User: What is the target, and where is its site?

Expert: It is the cold shock-like protein CspA. The site is a patch of aromatic side chains on its strands, bordered by lysines.

User: Here are the sequences.

Target: MNGTVKWFNKKKGYGFIEPEDGGKDVFVHITAVEKSGLGILNEGQKITFSTETKDGKTSACDLKPI

Starting antibody Fv: VH: QVQLQESGPGLVKPSETLSLTCTVSGGSVTGFDVSWGWIRQPPGKGLEWIGSINSARSAFYNPSLKSRVTISVDTSKNQFSLKMNSMTAADTAVYYCAREDFDPYQYSGGYDVGRLLYWGQGTLVTVSS VL: QSALTQPPSVSGAPGQRVAISCTGSSANIRSGNYVHWYQQLPRTAPKLLIYGNNKRASGVPDRFSGSQSGTSASLVITGLQPEDEADYFCQSDSDNEEYDVFGTGTKVTVL

Structure prediction before any mutation:
Amino acid sequence: MNGTVKWFNKKKGYGFIEPEDGGKDVFVHITAVEKSGLGILNEGQKITFSTETKDGKTSACDLKPI
Amino acid sequence: QVQLQESGPGLVKPSETLSLTCTVSGGSVTGFDVSWGWIRQPPGKGLEWIGSINSARSAFYNPSLKSRVTISVDTSKNQFSLKMNSMTAADTAVYYCAREDFDPYQYSGGYDVGRLLYWGQGTLVTVSS
Amino acid sequence: QSALTQPPSVSGAPGQRVAISCTGSSANIRSGNYVHWYQQLPRTAPKLLIYGNNKRASGVPDRFSGSQSGTSASLVITGLQPEDEADYFCQSDSDNEEYDVFGTGTKVTVL
């Protein structure tokens, strides 16, 4: 999926990605950012990502800059 | 229900190190949607944020205190802690531990943001010779 | 600015409306940077009252409301009750989003 980082707060350790397709904003945790080899996400950054769902909770994973 | 309880000495001598522990019950100290913080309040004064530690174990500190503060997590004891070096009379305060909570899954048109939802009851620390 | 400015005190009779301002810089209080409010009853820990500028925490009566405009936020209490006598603190992120900033606090007195 393609999207744009809506915001990411390093102190809190999470943020949101706005999907290009107009779907709900997707939660992204700092551990997924680190596992993807990225240090941080910046507001307005274009990104590709997958989603994973655990216990009915969806979050972004496999992040790659565009 | 999540509950937080501060523990540690009520009296510290000048120049010594304060060591406080916050015990978490009714929930886990681990979780991607939580952060753990310390806040203090001198008697009759306002709240001062000391620092917090996020779920990736990164700690952030008040710039005026950063040189003498350390926050850490002990997952085996379900606790997080505060160490503050070089205590002075100006550090006399009630110390609170708190949990910043966030629920990303209840929000459909924007975002829910972190807030200090759970607080301990506070512990008075007096710095006196 | 390292703290958010609040009036030291406000007062009102039961049933009246009081408002508490919380003023910061454009870096502290702005569009996309949220303000939270905490109530502290005498000799108790602070309790979350309003989060995300205008959302009430669970169990908070609807006579409490929050708003944000420009570099200022406001907490309004309508239908003031004796149990509303407390200290009220606003909070937001710092300009670099690396630490939290509390307001100076406002004592609400019910006459």
């Amino acid at each position: 999926m393609n999207g744009t980082v809506k915001w990411f707060n390093k102190k809190k350790g999470y943020g949101f990605i706005e999907p290009e397709d107009g779907g709900k904003d997707v939660f992204v945790h700092i551990t997924a950012v680190e596992k993807s080899g990225l240090g941080i996400l910046n507001e307005g950054q274009k990104i590709t990502f997958s989603t994973e769902t655990k216990d009915g909770k969806t979050s972004a994973c496999d992040l790659k800059p565009i | 229900q999540v509950q937080l309880q501060e523990s540690g000495p009520g009296l510290v001598k000048p120049s010594e190190t304060l060591s406080l522990t916050c015990t978490v019950s009714g929930g886990s100290v681990t979780g991607f949607d939580v952060s753990w913080g310390w806040i203090r309040q001198p008697p009759g004064k306002g709240l001062e944020w000391i620092g917090s530690i996020n779920s990736a174990r990164s700690a952030f500190y008040n710039p005026s205190l950063k040189s003498r503060v350390t926050i850490s997590v002990d997952t085996s004891k379900n606790q997080f802690s505060l160490k503050m070096n070089s205590m002075t009379a100006a550090d006399t305060a009630v110390y609170y531990c708190a949990r910043e909570d966030f629920d990303p899954y209840q929000y459909s048109g924007g975002y829910d943001v972190g807030r200090l939802l759970y607080w301990g009851q506070g512990t008075l620390v007096t710095v006196s010779s | 600015q390292s703290a958010l400015t609040q009036p030291p005190s406000v007062s009102g009779a039961p049933g009246q409306r009081v408002a508490i301002s919380c003023t910061g810089s454009s870096a502290n209080i702005r569009s996309g940077n949220y303000v939270h409010w905490y109530q502290q009853l005498p000799r108790t820990a602070p309790k979350l009252l309003i989060y995300g500028n205008n959302k009430r925490a669970s169990g908070v009566p609807d006579r409490f409301s929050g708003s944000q405009s420009g570099t200022s936020a406001s907490l309004v209490i309508t239908g003031l009750q004796p149990e509303d006598e407390a200290d009220y603190f606003c909070q937001s992120d710092s300009d670099n989003e690396e630490y939290d900033v509390f307001g100076t606090g406002t004592k609400v007195t019910v006459l």

How should I read the results?

Expert: Every effect on binding comes from computation rather than experiment, as does every structure. HC and LC mark the antibody's heavy and light chains, unmarked residues belong to the target, and numbering is sequential along each chain.

User: What happens with glutamate in place of both HC Ser108 and HC Tyr111, and serine in place of HC Gly114?

Expert: In CDR-H3, HC Ser108 grazes Lys24, HC Tyr111 lies against Lys6, Trp7 and Phe16, and the HC Gly114 backbone hydrogen-bonds to Tyr14. Predicted affinity rises sharply, and this candidate becomes the parent sequence. The glutamates make little contact, but HC Ser114 hydrogen-bonds to Lys12 and Tyr14, and HC Asp112 settles against Trp7 and Lys12. These contacts may explain the gain, though no substitution is isolated.

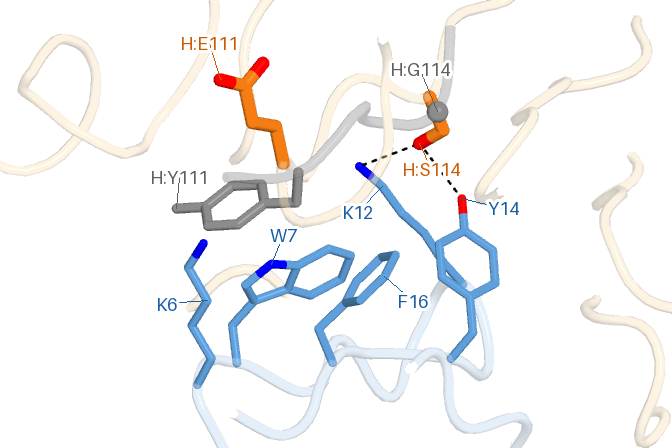
Glutamate in place of HC Tyr111 and serine in place of HC Gly114, with old side chains gray, new ones orange, and target Lys6, Trp7, Lys12, Tyr14 and Phe16 blue. Each close-up shows one of several predicted models, with close polar atoms joined by dashes; the text follows the consensus of the predictions, so the two can differ.

User: And tyrosine in place of HC Phe60, with aspartate in place of both HC Glu100 and HC Tyr105?

Expert: HC Phe60 rests on Lys10 and Lys11, HC Glu100 brushes Lys11 and Lys12, and HC Tyr105 meets Lys57 and Thr58. The set is predicted to be deleterious. HC Tyr60 keeps both lysines, but HC Asp105 loses Thr58 and LC Asp93 loses a salt bridge to Lys12, either of which could matter.

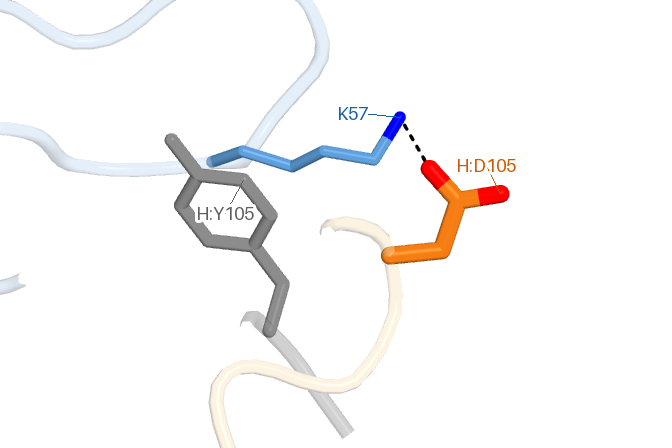
Aspartate in place of HC Tyr105 near Lys57, with the old binder overlaid on the new pose.

User: What about threonine in place of HC Val113?

Expert: The valine has no lasting target contact. The substitution is predicted to be beneficial and joins the parent sequence. The HC Thr113 backbone hydrogen-bonds to Tyr14, suggesting that the more polar side chain helps indirectly, through loop shape.

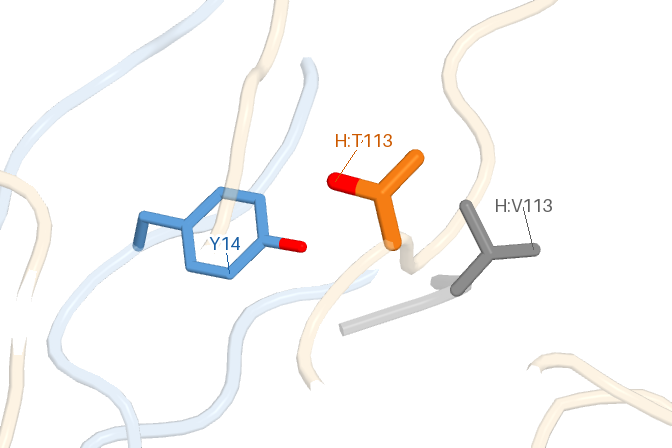
Threonine in place of HC Val113, with Tyr14.

User: Glutamate in place of HC Asp33, methionine in place of HC Phe102, and arginine in place of HC Tyr107?

Expert: Only HC Phe102 has steady contacts, with Tyr14 and Phe27. Predicted affinity falls. HC Glu33 forms a salt bridge with Lys57, but HC Met102 misses Phe27 and HC Tyr105 releases Thr58. The lost packing may outweigh the new charge pair.

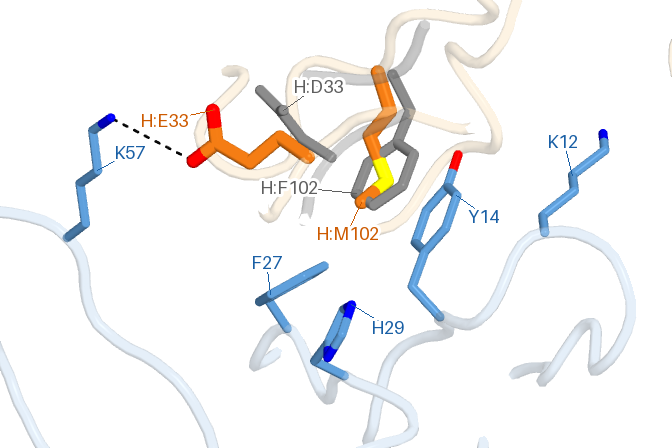
Methionine in place of HC Phe102 and glutamate in place of HC Asp33, with Tyr14, Phe27 and Lys57.

User: How about glutamate in place of HC Phe60?

Expert: This CDR-H2 ring lies against Lys10 and Lys11. The change is predicted to destabilize the complex greatly. Glutamate touches only Lys11 and forms no salt bridge, so covering the lysines' hydrocarbon stems probably matters more here than matching their charge.

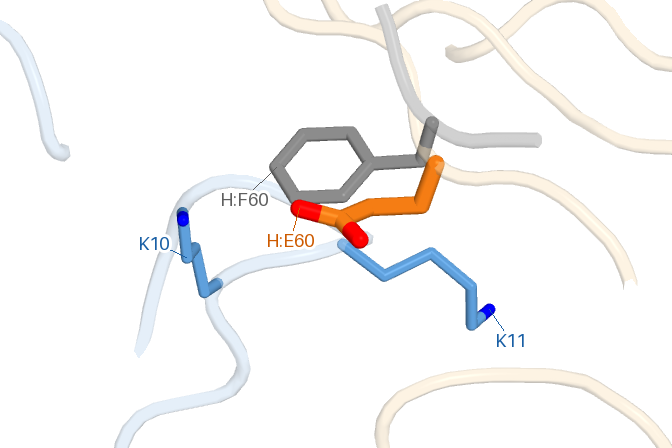
Glutamate in place of HC Phe60, with Lys10 and Lys11.

User: Aspartate in place of HC Glu111, leucine in place of HC Ser114, and glutamine in place of LC Tyr99?

Expert: HC Ser114 hydrogen-bonds to Lys12, while HC Glu111 skims the aromatic patch and LC Tyr99 skims Lys11. Predicted affinity falls steeply. HC Leu114 leans on Tyr14, and the other two remain peripheral. Losing the serine hydroxyl, along with the HC Asp112 bond to Tyr14, is a plausible cause.

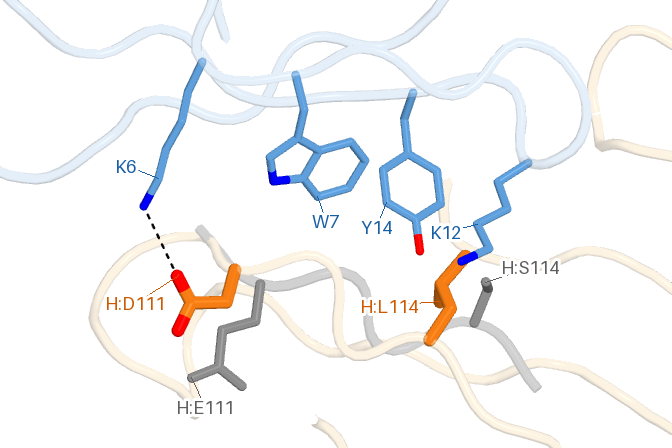
Leucine in place of HC Ser114 and aspartate in place of HC Glu111, with Lys6, Trp7, Lys12 and Tyr14.

User: What does leucine in place of LC Tyr99 do?

Expert: The tyrosine only grazes Lys11. Replacing it is predicted to be deleterious. Leucine grazes it too, but neighboring LC Glu98 loses its salt bridge to Lys10, so the ring may help position CDR-L3.

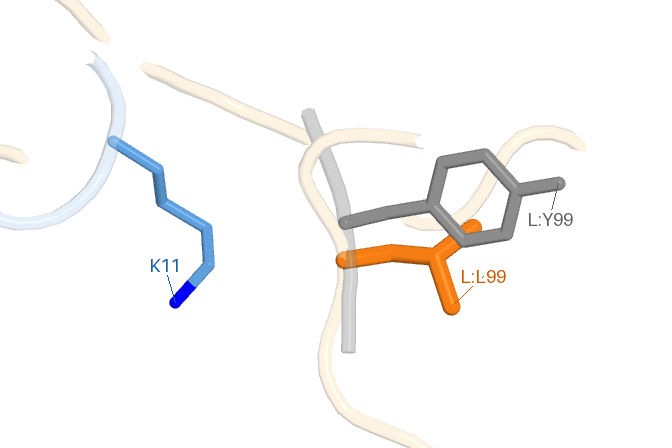
Leucine in place of LC Tyr99, with Lys11.

User: And arginine in place of HC Tyr107 alone?

Expert: This tyrosine has no consistent target partner. Predicted affinity falls. Arginine finds none either, and CDR-H3 loses backbone hydrogen bonds to Lys6 and Tyr14. Positive charge may unsettle the loop beside this lysine-rich surface.

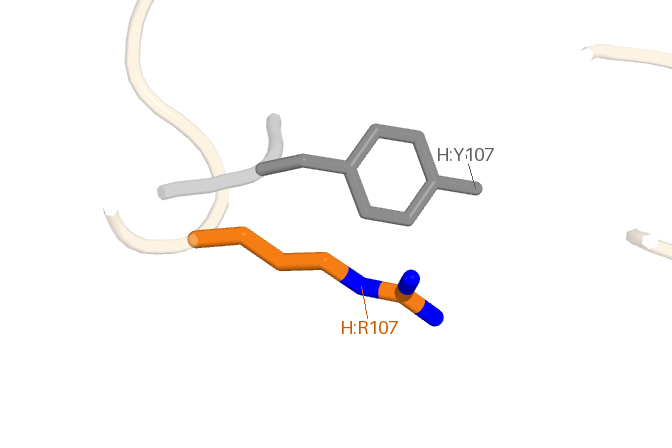
Arginine in place of HC Tyr107, with no target residue close enough to draw.

User: Suppose arginine in place of HC Tyr107 comes with glutamate in place of HC Asp33 and asparagine in place of LC Glu97?

Expert: Of these, only LC Glu97 engages the target, at Asn9. The candidate is predicted to destabilize the complex. Asparagine keeps that contact and HC Glu33 brushes Tyr14 and Lys57. The contacts do not explain the result, though the arginine may contribute.

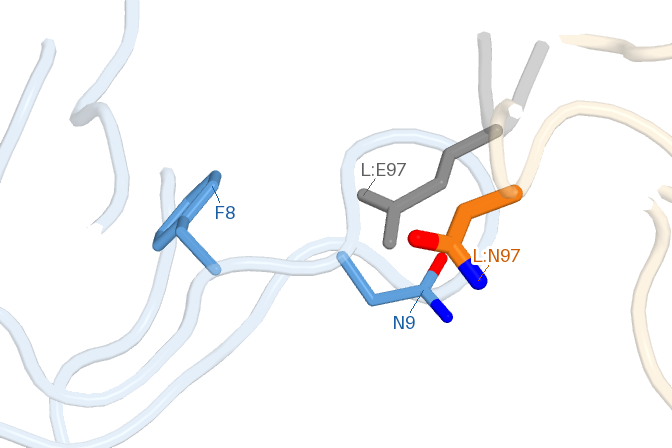
Asparagine in place of LC Glu97, with Phe8 and Asn9.

User: Proline in place of HC Gly110?

Expert: The glycine backbone hydrogen-bonds to Trp7. Proline is predicted to be strongly deleterious. It keeps that bond and adds packing against Phe16 and Asp25, but its neighbors lose hydrogen bonds to Lys6 and Tyr14. Its rigid ring probably distorts the loop.

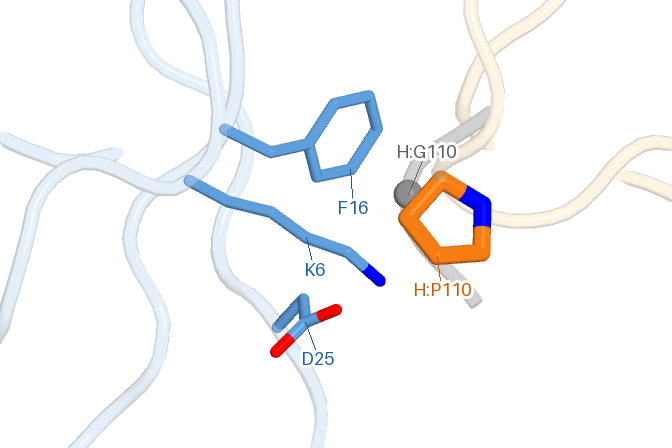
Proline in place of HC Gly110, with Lys6, Phe16 and Asp25.

User: What of glutamate in place of both HC Ser35 and HC Phe102, with tryptophan in place of HC Phe60?

Expert: HC Ser35 brushes Lys11 and Lys12, HC Phe102 covers Tyr14 and Phe27, and HC Phe60 covers Lys10 and Lys11. Predicted affinity falls sharply. HC Glu35 pairs with Lys11 and the tryptophan keeps both lysines, but HC Glu102 hardly reaches Tyr14. A carboxylate likely suits that aromatic surface poorly.

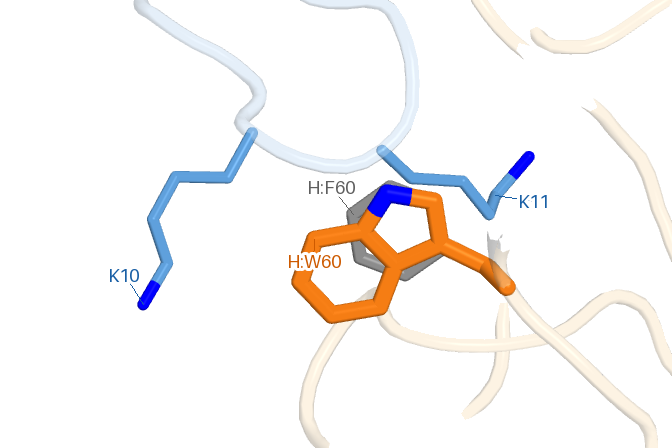
Tryptophan in place of HC Phe60 near Lys10 and Lys11, with the old binder overlaid on the new pose.

User: Methionine in place of HC Phe60, tyrosine in place of HC Phe102, and phenylalanine in place of HC Tyr105?

Expert: The two phenylalanines sit as just described, while HC Tyr105 contacts Phe27, Lys57 and Thr58, hydrogen-bonding to the Thr58 backbone. A large destabilization is predicted. HC Met60 keeps both lysines, HC Tyr102 trades Phe27 for Trp7 and Phe16, and HC Phe105 loses Thr58. Lost hydrogen bonds, there and at Tyr14, may be responsible.

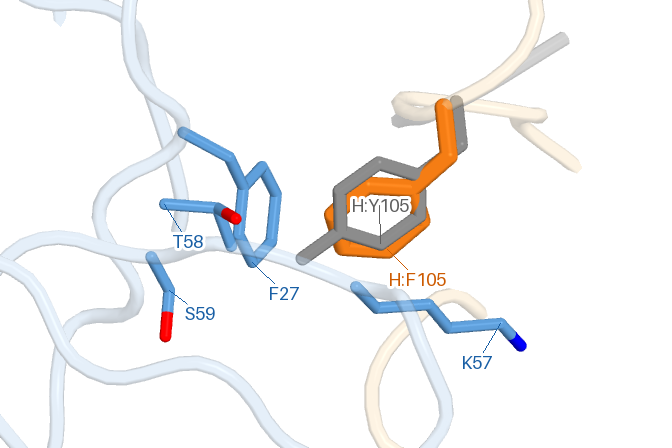
Phenylalanine in place of HC Tyr105, with Phe27, Lys57, Thr58 and Ser59.

User: And aspartate in place of LC Tyr99?

Expert: The ring lightly touches Lys11. Predicted affinity falls. Aspartate makes no lasting contact and CDR-H3 loses hydrogen bonds to Tyr14, again suggesting that this tyrosine supports the binding loops.

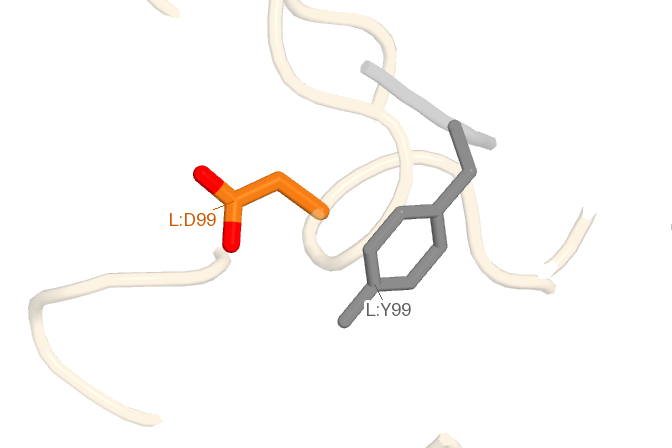
Aspartate in place of LC Tyr99, with the old binder overlaid on the new pose and no target residue close enough to draw.

User: Methionine in place of HC Phe60, tyrosine in place of HC Phe102, and phenylalanine in place of HC Asp112?

Expert: Besides the two rings' packing, HC Asp112 lies against Trp7, forms a salt bridge with Lys12 and hydrogen-bonds to Tyr14. This set is predicted to be strongly deleterious. The binder cannot be placed reliably, so its new contacts are unknown, and blaming the lost aspartate is only a guess.

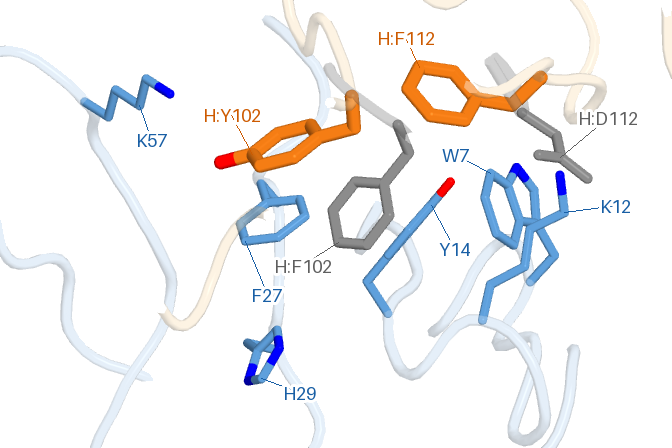
Phenylalanine in place of HC Asp112 and tyrosine in place of HC Phe102, with Trp7, Lys12, Tyr14 and Phe27.

User: Arginine in place of HC Phe32, methionine in place of HC Phe102, and threonine in place of HC Gly109?

Expert: HC Phe32 touches His29 and hydrogen-bonds to it through the backbone, HC Phe102 covers Tyr14 and Phe27, and the HC Gly109 backbone bonds to Lys6. The candidate is predicted to stabilize the complex and becomes the parent sequence. Both backbone bonds persist, HC Arg32 adds Phe27, HC Met102 spans Tyr14, Phe16 and Phe27, and HC Asp33 pairs with Lys57. Long, flexible side chains may fit these rings well, but the methionine also appears in a deleterious set, so the credit stays with the combination.

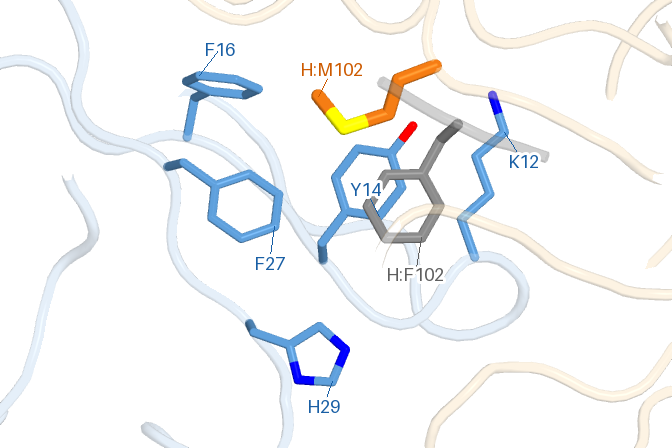
Methionine in place of HC Phe102, with Tyr14, Phe16 and Phe27.

User: Which design is best overall?

Expert: That candidate, with predicted affinity far above the start. It carries HC Arg32, HC Met102, HC Glu108, HC Thr109, HC Glu111, HC Thr113 and HC Ser114, with LC unchanged.

Its sequence: VH: QVQLQESGPGLVKPSETLSLTCTVSGGSVTGRDVSWGWIRQPPGKGLEWIGSINSARSAFYNPSLKSRVTISVDTSKNQFSLKMNSMTAADTAVYYCAREDMDPYQYETGEDTSRLLYWGQGTLVTVSS VL: QSALTQPPSVSGAPGQRVAISCTGSSANIRSGNYVHWYQQLPRTAPKLLIYGNNKRASGVPDRFSGSQSGTSASLVITGLQPEDEADYFCQSDSDNEEYDVFGTGTKVTVL

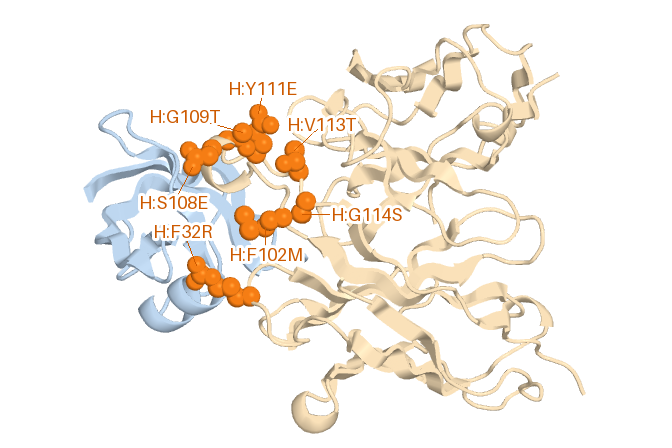
The final complex, with the target pale blue, the binder pale orange and substituted side chains as orange spheres.

User: What does this target want from a binder?

Expert: The predictions favor acidic partners for Lys10, Lys11 and Lys12, supplied by HC Glu100, HC Asp112, LC Asp93, LC Glu98 and LC Asp100, with HC Phe60 against the lysine stems. They favor a nonpolar side chain at HC 102 over the aromatic patch, one large enough to reach His29 at HC 32, and small polar residues at HC 113 and HC 114 near Tyr14.

They disfavor glutamate at HC 60, proline at HC 110, arginine at HC 107 and replacing LC Tyr99, despite its scant contact. Less certainly, since the evidence comes from combinations, they also disfavor an acid at HC 102, replacing HC Tyr105, and bulky nonpolar residues at HC 112 or HC 114.